# Fitting a minibinder to an Mrr-like N-terminal domain

How do you grip a surface that is both oily and charged? This site on the Mrr-like N-terminal domain-containing restriction system protein, from unclassified Bacillota, sets aromatic and aliphatic side chains among lysines, arginines and an aspartate. Covering the oily groups is generally favorable, but taking water away from their charged neighbors has a cost.

The target sequence: MPIPKYQEMMLPLLRYLSDGEKHTTKELYCYLSIFFNLTEEEVKQKMLNRNHGIFYDRLGWAKLYLQKAKLIESVARSTLKITSRGKEVLEDINLSELSPSFLVQFPEFELFLRKATR

The starting 69-residue minibinder: QAREELIEEMKKAAEEAKASGEKIDIDLLQEIFSEVRSEIYPGEEGDGDDDEIWEEAFEMLLELLALLQ

Backbone model:
């Protein structure tokens, strides 16, 4: 089973935080590994026999995108919480996946992307 | 510094991919980052808790993408 891409992780990550409480990044890693039914081998899967897990790296990118879109916020080191904007996004019953094309509607995310296209 | 080494290896890998005719997009650069990061920071597991590292990495990736278009 291939490790999910960061785009597949963003919505489940946001939903996990929907209780409005603080959650650590380690809690997120554990939750999502179970959510995607990953085996211990898949969680440990590394590129080219290295210590970095593909799952962990992709989750890092998913987290960054949500933060830049202001759907989640860091409230302390390694600790995250959903924002009111994130809760509003979760009210969209037609939403099945978050993507950069969806996130560019948010001015903070669009501005962040524009920095690189100067 | 280790960060400077990371940046240089990222540029080298991206230029090699461009020279080979691969489509350079953000997804490819994210995979290159994961590969190069593991070479420079062996033993760092995916605790990716340091938001500053991820933000700096992403800004670097977008800059490289713009340069390689």
């Amino acid at each position: 089973m291939p490790i999910p891409k960061y785009q597949e992780m963003m919505l489940p990550l946001l939903r996990y935080l929907s209780d409005g409480e603080k959650h650590t990044t380690k809690e997120l890693y554990c939750y999502l590994s179970i959510f995607f039914n990953l085996t211990e081998e898949e969680v440990k899967q590394k590129m080219l026999n290295r210590n970095h897990g593909i799952f962990y790296d992709r989750l890092g990118w998913a987290k960054l995108y949500l933060q830049k879109a202001k759907l989640i916020e860091s409230v302390a080191r390694s600790t995250l919480k959903i924002t009111s904007r994130g809760k509003e996004v979760l009210e969209d019953i037609n939403l099945s996946e978050l993507s950069p094309s969806f996130l560019v509607q948010f001015p903070e995310f669009e501005l962040f992307l524009r920095k690189a296209t100067r | 510094q280790a960060r400077e080494e990371l940046i240089e290896e990222m540029k080298k890998a991206a230029e090699e991919a461009k020279a080979s005719g691969e489509k350079i997009d953000i997804d490819l650069l994210q995979e290159i980052f994961s590969e190069v990061r593991s070479e420079i920071y062996p033993g760092e597991e995916g605790d990716g808790d340091d938001d500053e590292i991820w933000e700096e990495a992403f800004e670097m990736l977008l800059e490289l993408l713009a340069l390689l278009q």

All structures and binding outcomes here are computed predictions, and none has been measured. Each design is compared with the parent sequence, the best so far, and its swaps carry forward only if it improves on that parent. Swapped residues always belong to the binder, and the residues they touch belong to the target.

## Trp31, Gln38 and Ile55

What comes of tryptophan in place of Glu31, glutamine in place of Ser38 and isoleucine in place of Glu55? The glutamates form salt bridges with the target's Arg58 and Lys68, respectively, and Ser38 rests against Arg50 and His52.

The design is predicted to bind more weakly and has no reliable pose. The lost charge pairs may be responsible, though no one swap can be blamed.

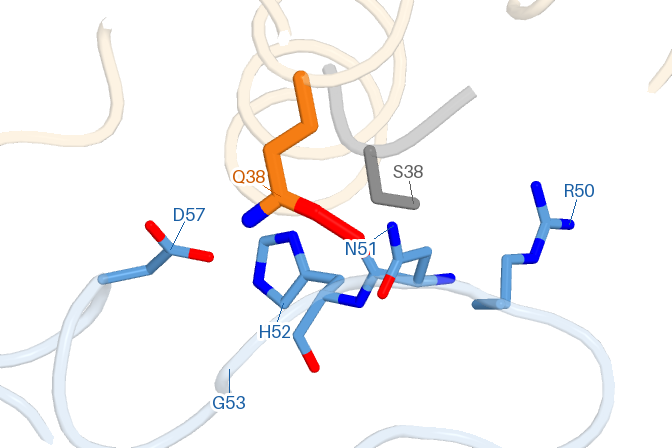
Glutamine (orange) in place of Ser38 (gray), with the target's Arg50, His52 and Asp57 in blue. The close-ups each come from a single predicted structure, whose polar contacts are dashed; the text counts only contacts that most of the models share.

## Glu23

Does glutamate in place of Lys23 matter, when this loop residue makes no lasting contact with the target?

Predicted binding is tighter, and Glu23 joins the parent sequence. It makes no steady contact either, so the contacts do not explain the gain.

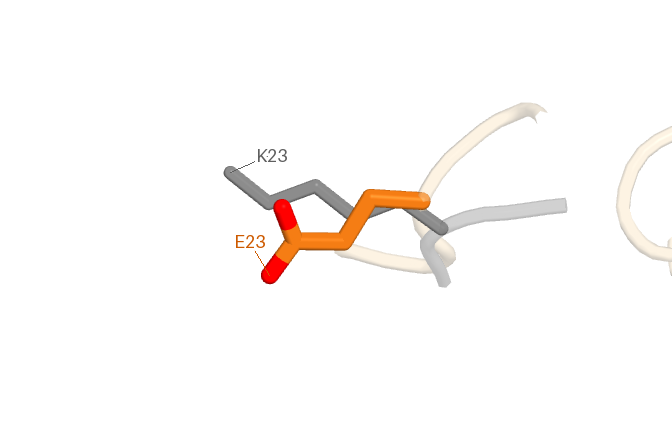
Glutamate in place of Lys23, with no target residue close enough to draw.

## Lys37, Glu49 and Lys63

What about lysine in place of Arg37, glutamate in place of Asp49 and lysine in place of Glu63? Arg37 pairs with the target's Asp57, Asp49 hydrogen-bonds to Ser78, and Glu63 grazes Ala116 and Arg118.

This design is predicted to bind far more weakly and cannot be placed with confidence. Two swaps keep their charge but change their geometry, which may matter as much as the charge reversal in the third.

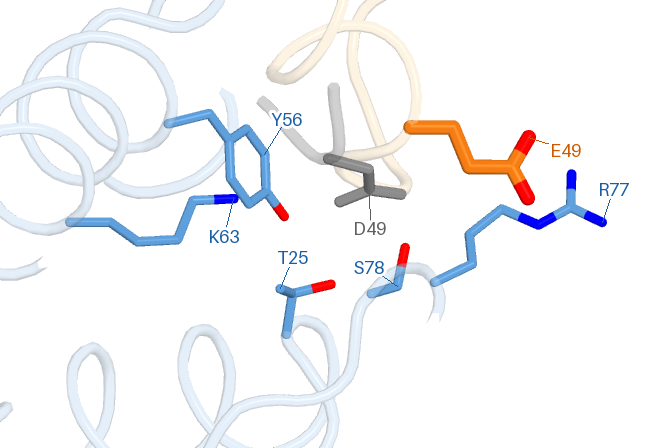
Glutamate in place of Asp49, near the target's Thr25, Arg77 and Ser78.

## Ile31

How does isoleucine in place of Glu31 fare? This helix 2 glutamate forms a salt bridge with the target's Arg58.

Binding is predicted to weaken, and the pose is uncertain. An acid probably suits this positively charged neighborhood better than a hydrocarbon does.

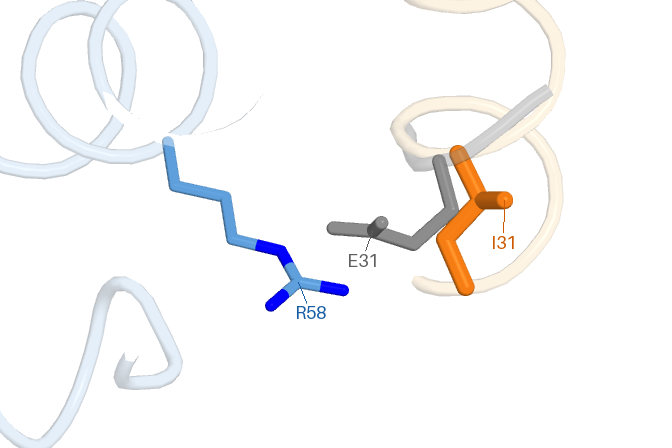
Isoleucine in place of Glu31, beside the target's Arg58.

## Asn55

What does asparagine in place of Glu55 do? From helix 3, the glutamate lies against the target's Lys68 and pairs with its charge.

Predicted binding becomes far weaker, with no dependable pose. Shorter, neutral asparagine cannot form the salt bridge, which this parent seems to rely on.

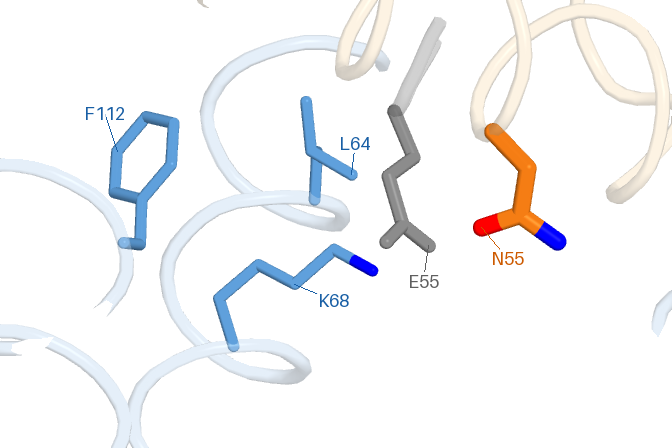
Asparagine in place of Glu55, with the target's Leu64, Lys68 and Phe112.

## Ile30, Ala38, Ile46 and His54

What follows from isoleucine in place of both Gln30 and Gly46, alanine in place of Ser38 and histidine in place of Trp54? Gln30 touches the target's Trp61 and hydrogen-bonds to Tyr65, while Gly46 makes a backbone hydrogen bond to Tyr56. Ser38 has no steady partner in this parent, and Trp54 covers Asp57, Gly60 and Trp61.

The design is predicted to bind more tightly, so all four swaps stay. In a shifted pose, Ile30 meets Tyr6 and Trp61, Ala38 fits against Arg50, Gly53 and Ile54, and Ile46 touches Tyr56. His54 hydrogen-bonds to the side chain and backbone of Asp57 while contacting Gly60, Trp61 and Leu64. Together, these contacts may outweigh the loss of Glu31's bridge to Arg58.

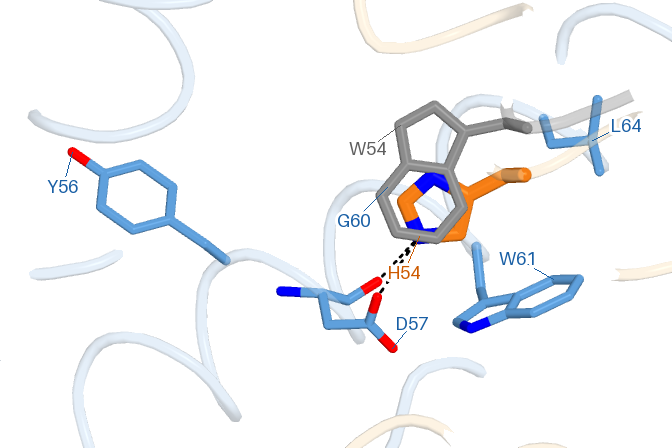
Histidine in place of Trp54, among the target's Asp57, Gly60, Trp61 and Leu64.

## Thr34, Ser50 and Tyr54

How do threonine in place of Ser34, serine in place of Asp50 and tyrosine in place of His54 compare? Ser34 and His54 both hydrogen-bond to the target's Asp57, while Asp50 has no regular partner.

The result is weaker predicted binding. Thr34 touches Ile54 and Asp57 without a hydrogen bond, Tyr54 bonds to Asp57 but no longer to its backbone, and Ser50 stays unengaged. The thinner network around Asp57 is a plausible cause.

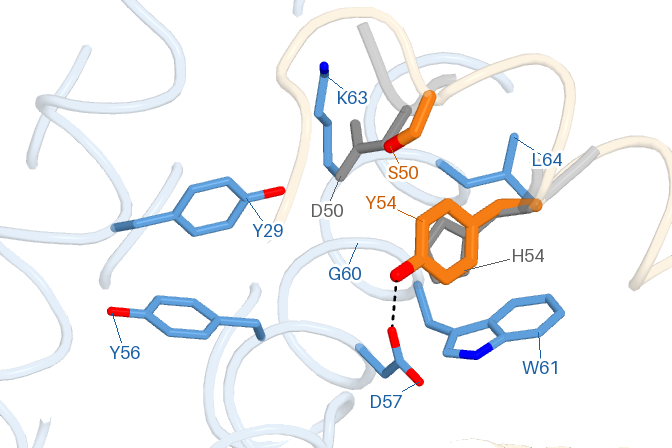
Tyrosine in place of His54 and serine in place of Asp50, with the target's Asp57, Gly60 and Trp61.

## Met27

What happens with methionine in place of Asp27, a helix 2 residue that hydrogen-bonds to the target's Tyr6?

The design is expected to bind far more weakly. Met27 reaches Pro100 and Leu113, but the Tyr6 bond disappears, as do the binder's hydrogen bonds to Ser78 and Gln67. The added oily contact apparently cannot repay those losses.

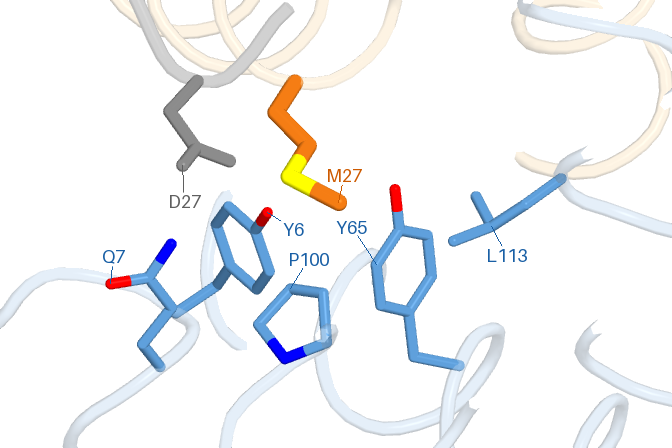
Methionine in place of Asp27, near the target's Tyr6, Pro100 and Leu113.

## His34, Phe39 and Met58

What of histidine in place of Ser34, phenylalanine in place of Glu39 and methionine in place of Phe58? Ser34 bonds to the target's Asp57, Glu39 pairs with Arg50, and Phe58 nestles among Trp61, Tyr65, Phe112, Leu113 and Ala116.

Much weaker binding is predicted, and no convincing pose emerges. A hydrogen bond, a salt bridge and an aromatic contact are all at stake, so the cause is unresolved.

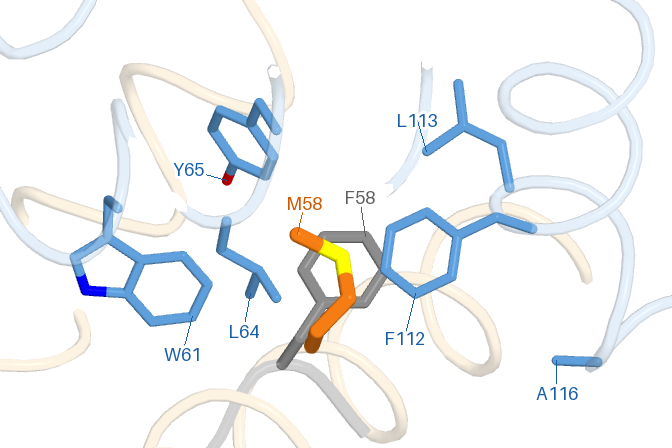
Methionine in place of Phe58, among the target's Trp61, Tyr65 and Phe112.

## Tyr33, Glu34, Gln51 and Glu57

Where do tyrosine in place of Phe33, glutamine in place of Asp51 and glutamate in place of both Ser34 and Ala57 lead? Phe33 and Ala57 touch the target's Trp61, Phe33 and Ser34 meet Asp57, and Asp51 bonds to Lys63 and Gln67.

This design is predicted to bind far more weakly, without a trustworthy pose. New acids beside an aspartate and an aromatic ring may bring repulsion and buried charge.

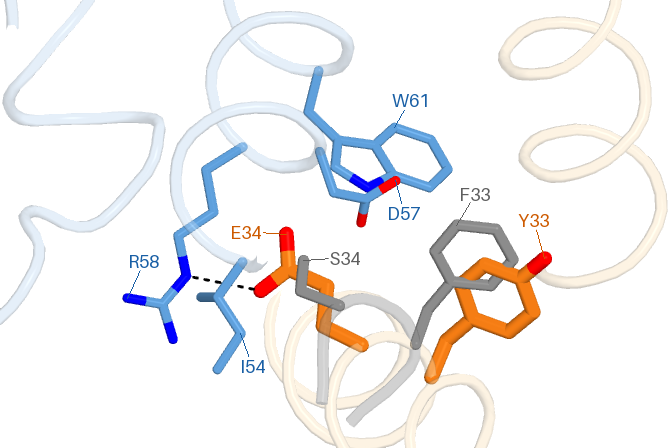
Glutamate in place of Ser34 and tyrosine in place of Phe33, by the target's Asp57 and Trp61.

## Arg31, Tyr34, Trp58 and His61

What results from arginine in place of Glu31, tyrosine in place of Ser34, tryptophan in place of Phe58 and histidine in place of Leu61? Glu31 now pairs with the target's Lys5, Ser34 bonds to Asp57, and Phe58 and Leu61 lean on Trp61.

Predicted binding falls sharply, leaving the pose undetermined. Crowding by larger side chains and the reversed charge could both contribute.

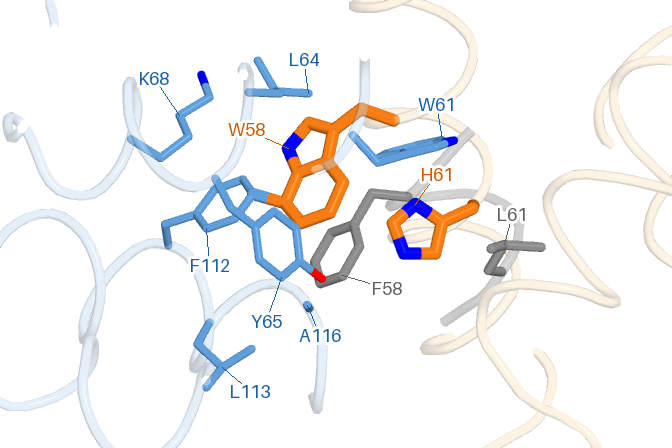
Tryptophan in place of Phe58 and histidine in place of Leu61, near the target's Trp61, Tyr65 and Phe112.

## Pro35, Pro45 and Val62

How does the binder respond to proline in place of both Glu35 and Glu45, plus valine in place of Leu62? Glu35 brushes the target's Arg50, Ile54 and Arg58, loop residue Glu45 has no stable contact, and Leu62 touches Ala116.

It is predicted to bind more tightly, and all three swaps carry forward. Pro35 sits against Ile54 and Val62 against Lys115 and Ala116, although Arg37 loses its bridge to Asp57. Proline often disrupts helices, but added packing or a stiffer backbone may help here.

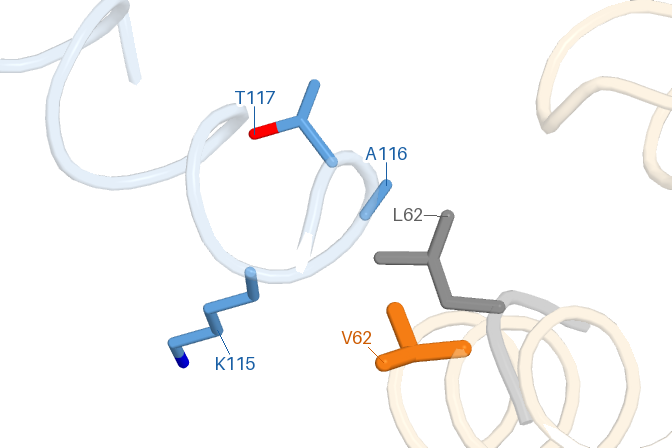
Valine in place of Leu62, beside the target's Lys115, Ala116 and Thr117.

## Trp48, Gln49 and Gln61

What about tryptophan in place of Gly48 and glutamine in place of both Asp49 and Leu61? Gly48 skims the target's Thr25, Tyr29 and Lys63, Asp49 bonds to Ser78, and Leu61 rests on Trp61.

The prediction is far weaker binding, with no settled pose. The loop may need glycine's flexibility, or Trp61 may need an oily neighbor.

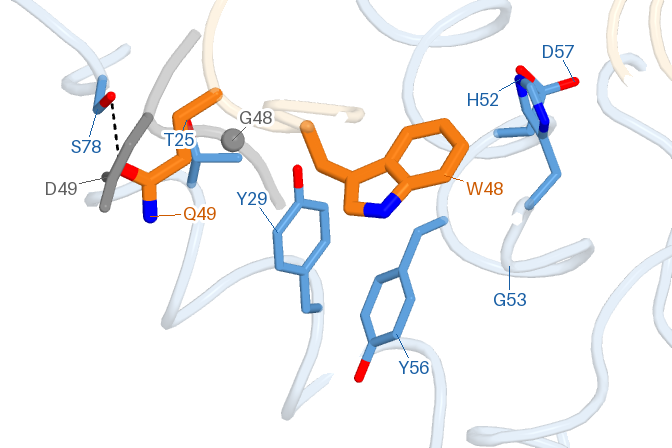
Tryptophan in place of Gly48 and glutamine in place of Asp49, near the target's Thr25, Tyr29 and Ser78.

## Met33, Leu51 and Ser52

What changes with methionine in place of Phe33, leucine in place of Asp51 and serine in place of Glu52? Phe33 lies against the target's Asp57 and Trp61, Asp51 pairs with Lys63, and Glu52 has no consistent partner.

The design is predicted to bind more weakly. Met33 only grazes Trp61, Leu51 trades the salt bridge for contact with Leu64 and Gln67, and Ser52 remains free. Losing either the ring or the charge pair could explain it.

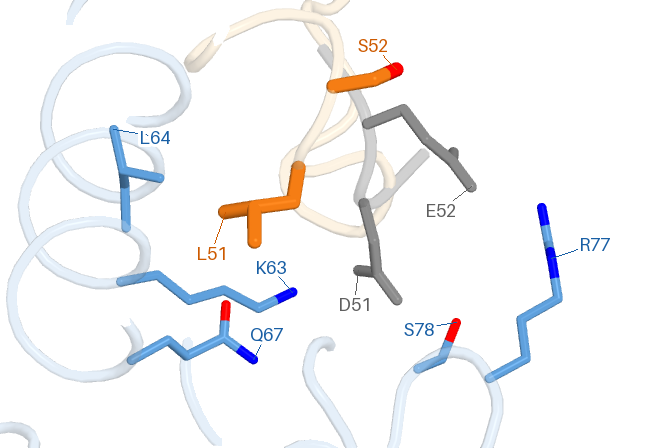
Leucine in place of Asp51 and serine in place of Glu52, with the target's Lys63, Leu64 and Gln67.

## Ala39, His41 and Glu49

How do alanine in place of Glu39, histidine in place of Tyr41 and glutamate in place of Asp49 fare? Glu39 pairs with the target's Arg50, Tyr41 lacks a steady contact, and Asp49 bonds to Ser78.

Modelled binding is much weaker and the pose unreliable. The missing Arg50 bridge is one suspect, and the longer acid at position 49 is another.

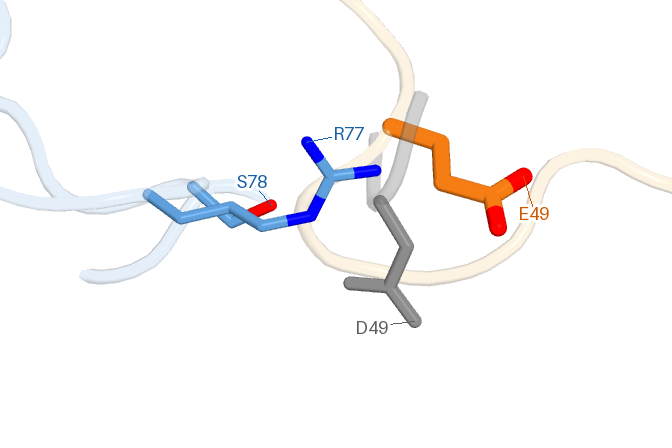
Glutamate in place of Asp49, laid onto the earlier design's pose near the target's Arg77 and Ser78.

## His33

What does histidine in place of Phe33 do? The phenyl ring extends from helix 2 to touch the target's Asp57 and Trp61.

This design is predicted to bind more tightly and becomes the parent sequence. His33 still lies against Trp61 and now hydrogen-bonds to both it and Asp57. The likely advantage is a ring that packs while also satisfying polar neighbors.

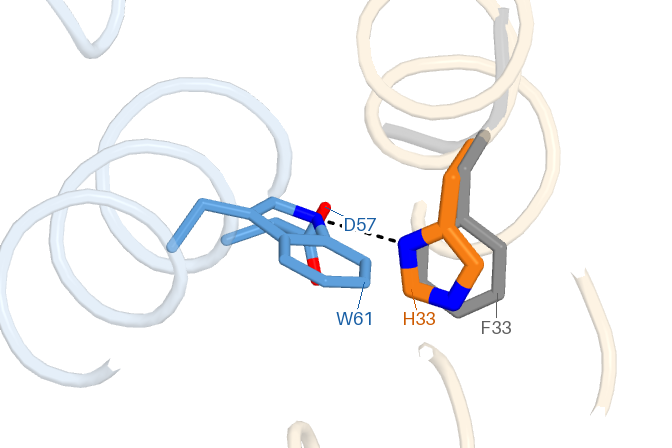
Histidine in place of Phe33, with the target's Asp57 and Trp61.

## Arg58

What is the effect of arginine in place of Phe58, the helix 3 ring that contacts the target's Trp61 and Phe112?

Far weaker binding is predicted, and no credible pose remains. This hydrophobic patch probably offers too little compensation for burying a charge.

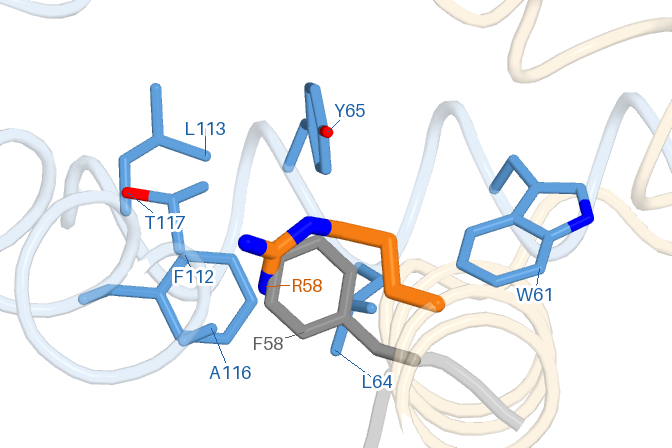
Arginine in place of Phe58, laid onto the earlier design's pose by the target's Trp61 and Phe112.

## Arg35, Trp46, Asn49 and Asn55

What comes of arginine in place of Pro35, tryptophan in place of Ile46 and asparagine in place of both Asp49 and Glu55? Pro35 touches the target's Ile54 and Glu55 pairs with Lys68, while Ile46 and Asp49 now lack steady partners.

Predicted binding is about the same, so the parent stays. Arg35 approaches the like-charged Arg50, Trp46 lies on Lys26 and Tyr29, Asn49 brushes Arg77, and Asn55 hydrogen-bonds to Lys68. Gains may offset losses, and the earlier cost of Asn55 appears to depend on context.

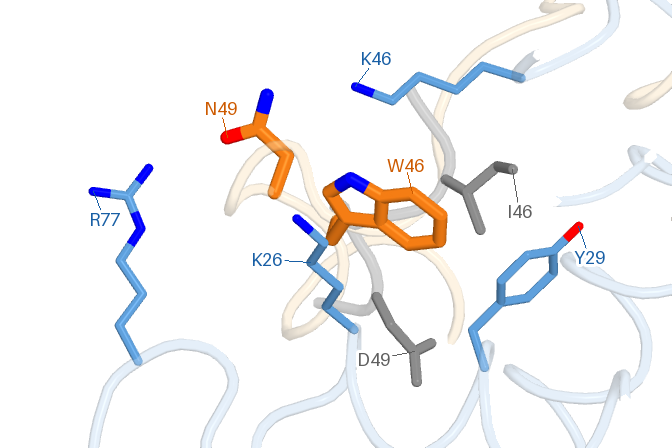
Tryptophan in place of Ile46 and asparagine in place of Asp49, with the old binder laid onto the new pose near the target's Lys26, Tyr29 and Arg77.

## What this target wants

The best design overall is the one that introduces His33: QAREELIEEMKKAAEEAKASGEEIDIDLLIEIHSPVRAEIYPGEPIDGDDDEIHEEAFEMLVELLALLQ

It carries Glu23, Ile30, His33, Pro35, Ala38, Pro45, Ile46, His54 and Val62. Its interface is confidently modelled, and it is predicted to bind far more tightly than the starting design.

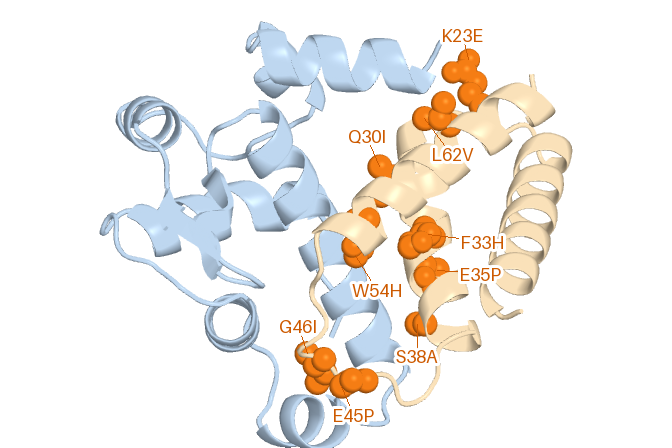
The final complex, with the target pale blue, the binder pale orange and side chains that differ from the start as orange spheres.

The predictions favor a binder whose helices 2 and 3 close around the target's Trp61 and Asp57. The binder's nonpolar Ile30, Ala57, Phe58 and Leu61 surround the tryptophan, and histidines at 33 and 54 touch it while joining Ser34 in hydrogen-bonding to the aspartate. Compact side chains at 35 and 38 fit against the target's Ile54, and Val62 meets Ala116. Around this center, the binder's acids at 39, 51 and 55 pair with the target's Arg50, Lys63 and Lys68.

The predictions disfavor arginine at binder position 58 and oily replacements for Asp27 or Glu31. Every design that enlarges Ser34 or makes Leu61 polar also fares worse, though always alongside other swaps. Removing a paired acid is risky, and new hydrophobic contact does not reliably make up for a lost polar bond.